Designing a nanobody against an ACB domain-containing protein

The target is an ACB domain-containing protein, with this sequence: MSDLRPAFDQAAEDVKRLDHRPDNDTLLKLYALYKQGSEGDAGGGQPGFFDFVGTAKHEAWMQLRGLPQDEAMRRYIALVEQLRA

The starting nanobody, numbered sequentially rather than by an antibody scheme, is: QVQLVESGGGLVQAGGSLRLSCAASGRTISTLSMGWYRQAPGKQRELVAAIDTSGSTAYGDFVKGRFTISRGNAKNTVYLQMNSLSVEDTAVYYCAADDMGWNVRFLENELIYDYWGQGTQVTVSS

Predicted starting complex, target first:
């Protein structure tokens, strides 16, 4: 596995300094790719009954199950760079 | 694996004060951006207050200086001090946390938050 960690960590810092708010679909994508890259496949824990926003994020992450962590990191880095352009 | 438990809600007379607590576990709150939301019956959930990892804060327009969000790192707890309460403040208040540490200017969007508590009821009587 390539060591993408420095670029991945830098992208996570860069996204926090965007000049504009990403739309909701982009926020879900950013979340899902970040979690897949940092933790791998979504695990057993499910959001609680009243965690409506967390449910959408969990579902987005679940859709990436099977995507290798390094590929998720690459896609995250690319998405953040696209948003900064 | 962050869990959030709200407390401090209850019945209070108009003009009164309450302090809500949001105890976090699984992660140190100094690494989380955190917010308080509220939802009255039949209304959309709305931001009350948010605090980011740098300590910068933001408030919903309706707060008008009456509420203060703060961080108690020693107890791993975020607080909402609510003063000058009115009947319009009656709602379930939810604590939320953002794992990625977004700056406060983004914390108005509910999708930013990764974890939510189950809520604590605040009821303000006349």

All the structures and binding effects described here are computed predictions, and none has been measured in a laboratory.

1. What does G101L+W102P+E108V do to the starting nanobody? Predicted binding is reduced, so the start remains the incumbent, the best design so far. All three changes lie in the binder's CDR3 loop, where they remove a flexible glycine, a large aromatic ring and a negative charge. Neither design can be placed reliably on the target, so contacts cannot explain the loss.

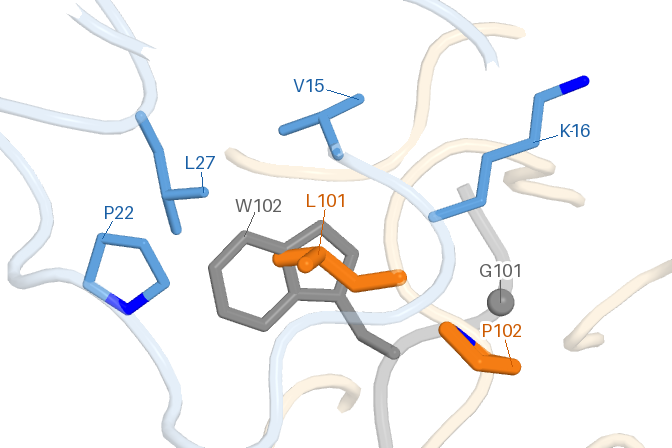
W102P and G101L near target V15, K16, P22 and L27, with the old binder laid onto the new pose, old side chains in gray, new ones in orange and target residues in blue. Each close-up shows one of several predicted models, with close polar atoms joined by dashes; the discussion ignores those that don't recur across predictions.

2. How does W102F+E108R+L111F fare? It leaves predicted binding essentially unchanged, and the incumbent stays. This candidate shrinks one CDR3 ring, reverses a charge and turns a leucine into an aromatic residue, but its position on the target is as uncertain as before.

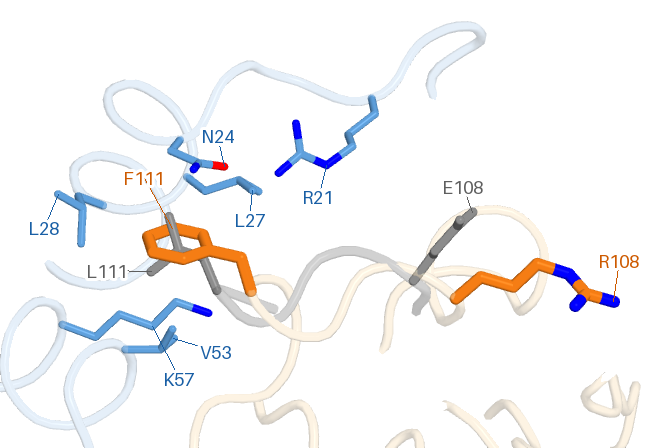
L111F and E108R with target R21, N24, L27, L28, V53 and K57.

3. What about L111F alone? Again predicted binding is about the same, and the change is not kept. Phenylalanine offers a broader, flatter hydrophobic surface than leucine, but that by itself does not give the binder a well-defined place on the target.

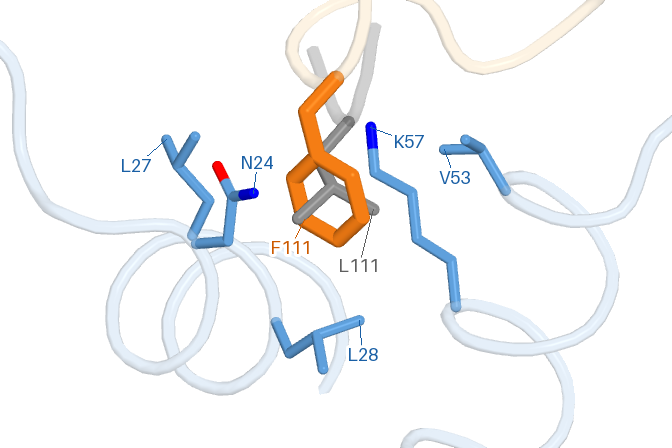
L111F with target N24, L27, L28, V53 and K57.

4. What happens with G101I+L111D? Predicted binding is reduced, and both changes are dropped. Isoleucine restricts the CDR3 backbone more than glycine does, while aspartate puts a charge where there was a hydrophobic side chain. Either could be costly, though there is no dependable arrangement of the complex to show why.

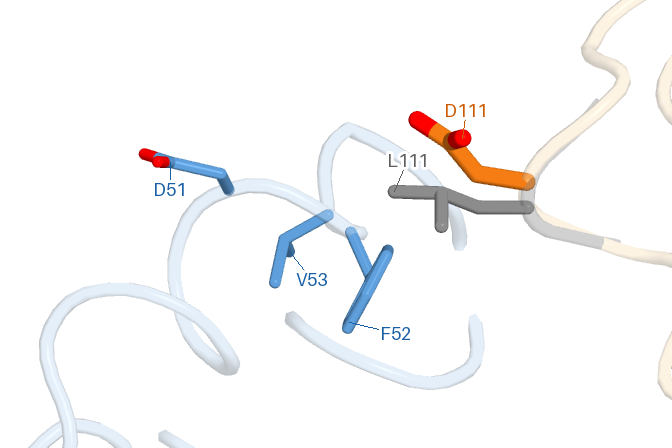
L111D near target D51, F52 and V53, with the old binder laid onto the new pose.

5. Does M100Q+N109D+L111F make a difference? Predicted binding is improved, and this candidate becomes the incumbent. CDR3 now has contacts clear enough to read. The binder's Q100 rests against target L30 and Y34 and hydrogen bonds to target Y76, which suits an amide better than a methionine. Its D109 forms a salt bridge with target R21, something neutral asparagine cannot do. Its F111 nestles among target N24, L27, L28, V53 and K57, with a backbone hydrogen bond to K57. Since L111F alone made little difference, the gain appears to need at least one of the other changes, perhaps working together with the ring.

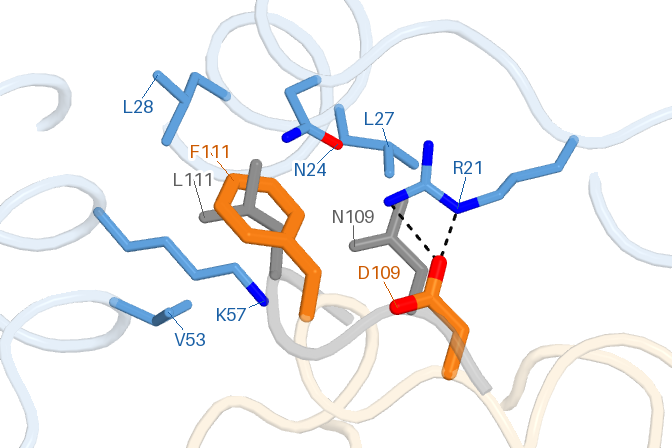
L111F and N109D with target R21, N24, L27, L28, V53 and K57.

6. What comes of R27K+D99E, which preserves both charges? The pair improves predicted binding and is carried forward. In the binder's CDR1, K27 only grazes target Y34, as the arginine did. In CDR3, E99 keeps the aspartate's salt bridge to target K35 and now also lies against target Y34 and K35, although it remains near the target's negatively charged E39. The extra reach of glutamate is a plausible explanation, but the two changes are not tested separately.

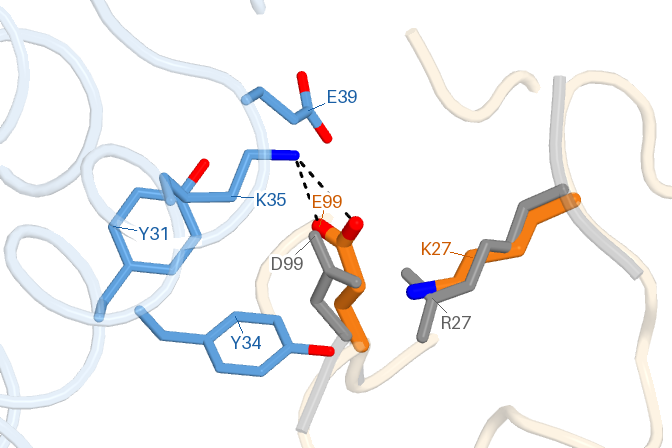
D99E and R27K with target Y31, Y34, K35 and E39.

7. How does the incumbent respond to R105W+F111L? Predicted binding is greatly reduced, and the candidate is set aside. In the incumbent's CDR3, R105 hydrogen bonds to the backbone of target L18, and F111 fills the patch around target L27, L28 and V53. After the changes, the binder has no reliable placement. Losing a flexible, charged hydrogen bond donor or shrinking the hydrophobic anchor could be responsible, as could both.

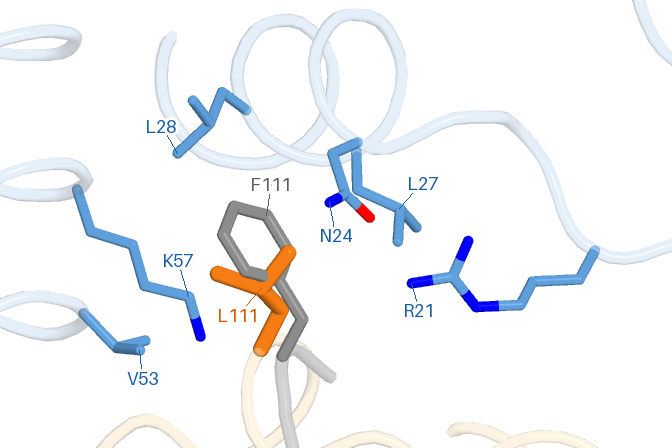
F111L with target R21, N24, L27, L28, V53 and K57.

8. What is the effect of F106Q+Y113D? There is a large reduction in predicted binding, so the incumbent holds. The binder's F106 had leaned on target H20 and R21, and its Y113 had made a backbone hydrogen bond to target K57. With both CDR3 rings replaced by polar groups, the complex becomes uncertain. Aromatic faces pair well with histidine and arginine, so losing F106 may matter, while aspartate at 113 might disturb the loop's shape.

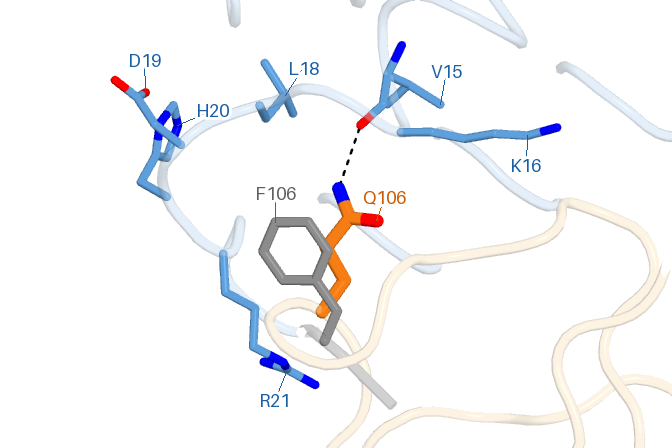
F106Q with target V15, K16, L18, D19, H20 and R21.

9. Where does E99D+Q100M+D109E lead? It reduces predicted binding, and none of these CDR3 changes is kept. The binder's D99 still pairs with target K35 but loses the snug contact with Y34 and K35. Its M100 touches target L30, Y31 and Y34 but gives up the hydrogen bond to Y76. Its E109 stays against target R21 without the salt bridge. The cost cannot be divided among them, but the contacts illustrate that acids of different lengths are not interchangeable.

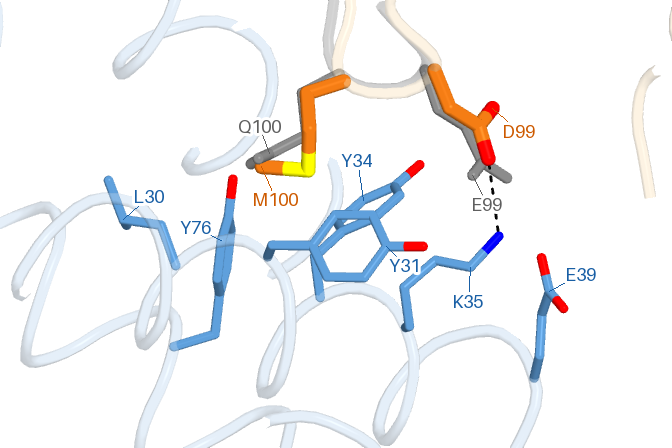
Q100M and E99D with target L30, Y31, Y34, K35, E39 and Y76.

10. What does G101E+Y113K do? Predicted binding is sharply reduced, leaving the incumbent in place. Beforehand, the binder's G101 just brushes target K16 and its Y113 has a backbone hydrogen bond to target K57. Afterward, no contacts can be trusted. The old contacts do little to explain so large a loss, though CDR3 may need glycine's flexibility, or the new lysine may be repelled by target K57.

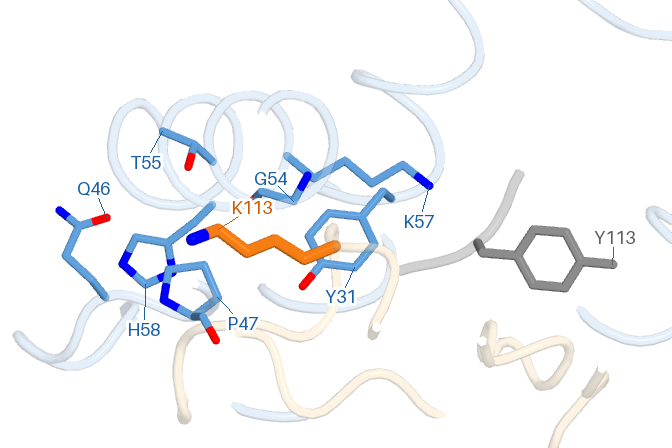
Y113K near target Y31, G54, T55, K57 and H58, with the candidate laid onto the earlier design's pose.

11. How does N103R fare by itself? Predicted binding is roughly unchanged, and the change is not adopted. The asparagine in CDR3 makes only glancing contact with target K16. Arginine lies more fully against that lysine but brings its positive charge close to target R17, so added contact and repulsion may cancel.

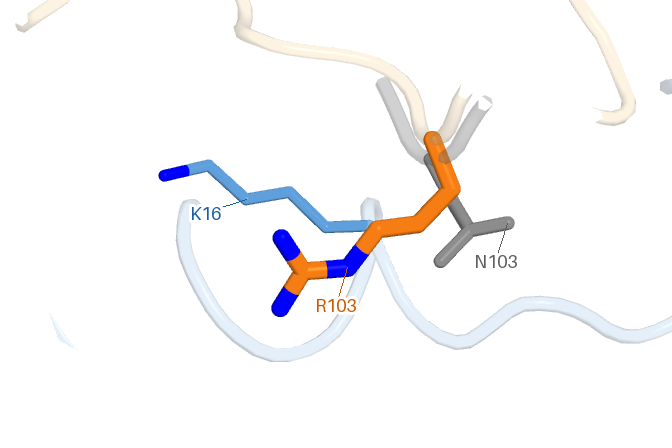
N103R with target K16.

12. What follows from Q100S+R105F+Y115V? Predicted binding is reduced by a wide margin, and the incumbent stays. Each original CDR3 residue makes a hydrogen bond: Q100 to target Y76, R105 to the backbone of target L18, and Y115 to target K35. Serine is much shorter than glutamine, and the phenylalanine and valine side chains lack polar groups. The binder no longer settles convincingly on the target, plausibly because these bonds are lost together.

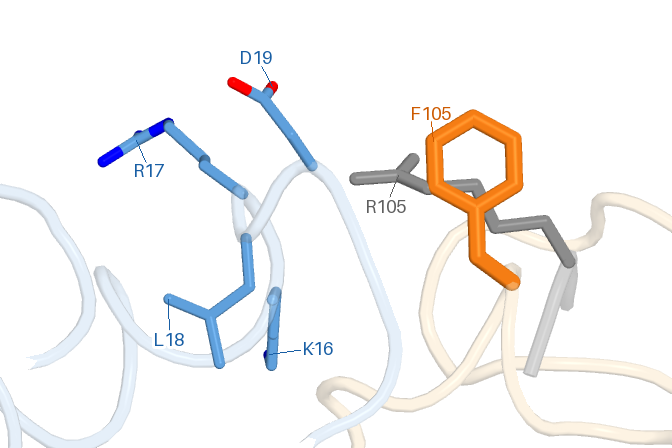
R105F near target K16, R17, L18 and D19, with the candidate laid onto the earlier design's pose.

13. What about Q100V+F111D? This pair greatly reduces predicted binding and is discarded. Valine at binder position 100 cannot reproduce the hydrogen bond to target Y76. Aspartate at 111 would put a charge against target L27, L28 and V53, where shedding its surrounding water should be expensive. Both explanations are inferred from the incumbent, because the candidate's own placement is unreliable.

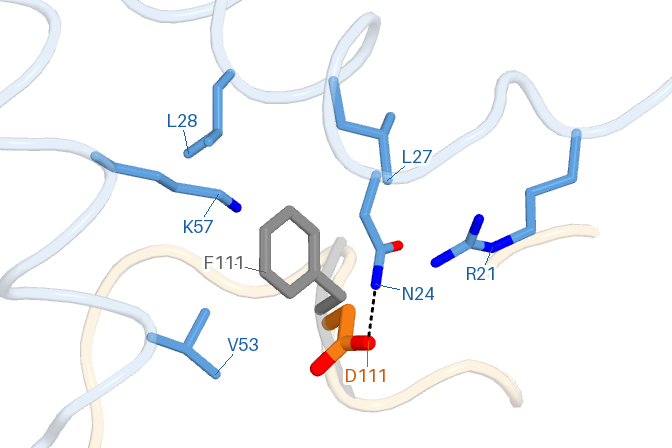
F111D with target R21, N24, L27, L28, V53 and K57.

14. What happens with D114M? Predicted binding is reduced, so the aspartate stays in CDR3. The binder's D114 sits against target Y31 and forms a salt bridge with target K57. Methionine touches both but cannot pair with the charge, and the neighboring binder residue Y113 also loses its backbone hydrogen bond to K57. This suggests that the acid both attracts the lysine and helps align this stretch of the loop.

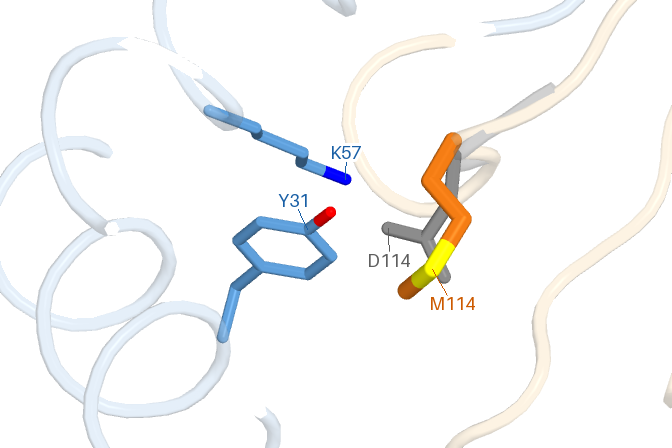
D114M with target Y31 and K57.

15. How does E99Q compare with the incumbent? Its predicted binding is reduced, and glutamate is retained. The binder's Q99 still rests on target Y34 and avoids the like-charge encounter with target E39, but it offers target K35 a hydrogen bond in place of a salt bridge and close packing. The pairing with K35 seems to be worth more than relief from the nearby acid.

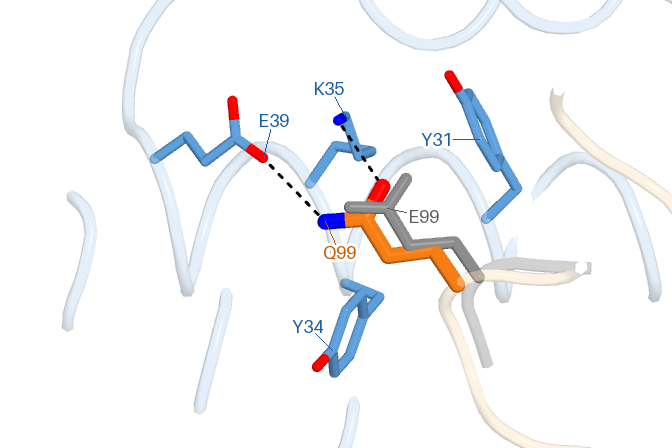
E99Q with target Y31, Y34, K35 and E39.

16. What does W102F do on its own? Predicted binding is greatly improved, making this candidate the incumbent. The CDR3 tryptophan touches target V15, L18, P22, L27 and L30, whereas phenylalanine keeps only V15, P22 and L27. Elsewhere, the binder's D114 gains close contact with target K57. A shorter list of contacts does not itself explain the gain, but the smaller ring may let the whole loop seat better. The same change was part of candidate 2, which made no headway, so its value probably depends on the surrounding sequence.

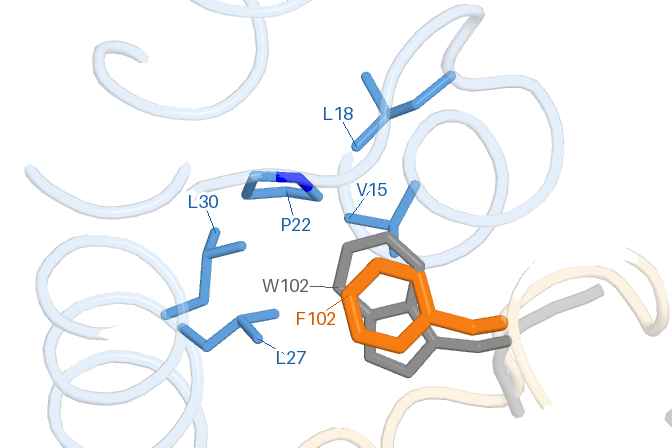
W102F with target V15, L18, P22, L27 and L30.

17. What is the effect of N103R+R105K? Predicted binding is improved, and both CDR3 changes are kept. Where the binder's N103 only skimmed target K16, R103 lies along target R17 and forms a salt bridge with target D19. At binder position 105, lysine trades the hydrogen bond to target L18's backbone for one to D19's backbone, and adds packing and a salt bridge with D19. The binder's F106 also shifts contact from target L18 to D19. Engaging this acid is a likely source of the gain, but neither change can take sole credit, since N103R was tried alone only before W102F.

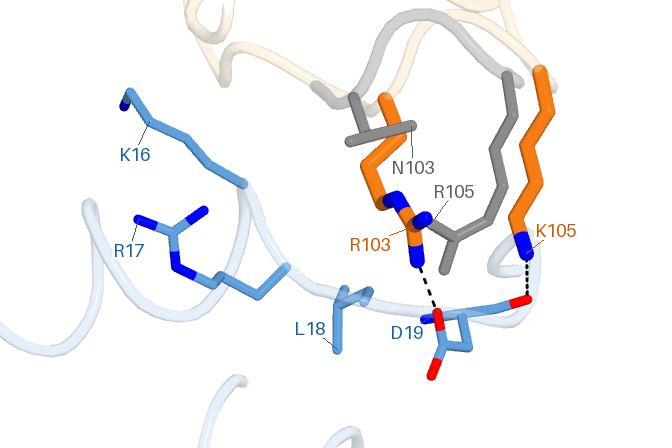
R105K and N103R with target K16, R17, L18 and D19.

The best design overall is candidate 17, which carries R27K+D99E+M100Q+W102F+N103R+R105K+N109D+L111F. Its predicted binding is greatly improved over the start, and its interface is modelled with confidence.

Its sequence is: QVQLVESGGGLVQAGGSLRLSCAASGKTISTLSMGWYRQAPGKQRELVAAIDTSGSTAYGDFVKGRFTISRGNAKNTVYLQMNSLSVEDTAVYYCAADEQGFRVKFLEDEFIYDYWGQGTQVTVSS

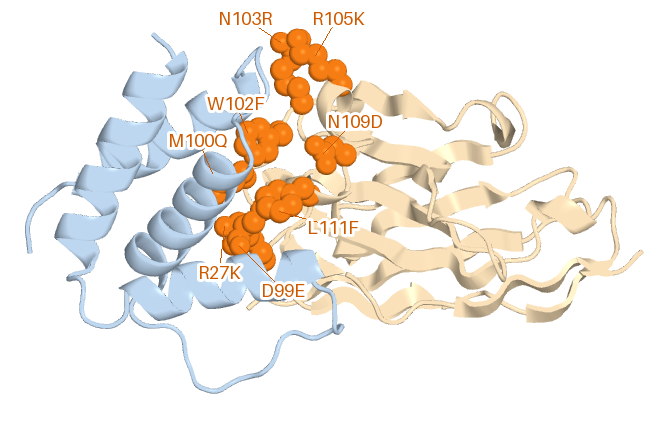
The whole final complex, with the target in pale blue, the binder in pale orange and the side chains that differ from the start as orange spheres.

What does this target want from a binder? The predictions favor an interface carried by CDR3, with phenylalanines as anchors. The binder's F102 meets target V15, P22 and L27, and replacing tryptophan there is the clearest gain from a single change. Its F111 covers the patch around target L27, L28 and V53, while F106 lies against the target loop from D19 to R21. Outside CDR3, the binder's K27, R45, T53 and Q118 contact target Y34, D51, K16 and F49 respectively, though their individual value is untested.

Around those rings, the predictions favor matched charges: binder E99 for target K35, D109 for target R21, D114 for target K57, and R103 with K105 for target D19. They also favor hydrogen bonding side chains, with binder Q100 reaching target Y76 and Y115 reaching target Y31 and K35.

The clearest things to avoid are neutral replacements for the binder's acids at 99 and 114, since each one tried reduces predicted binding on its own. Evidence from combined changes is less direct, but it argues against aspartate at 111, aromatic residues at 105, replacing Q100 or G101, and removing the rings at 106, 113 and 115.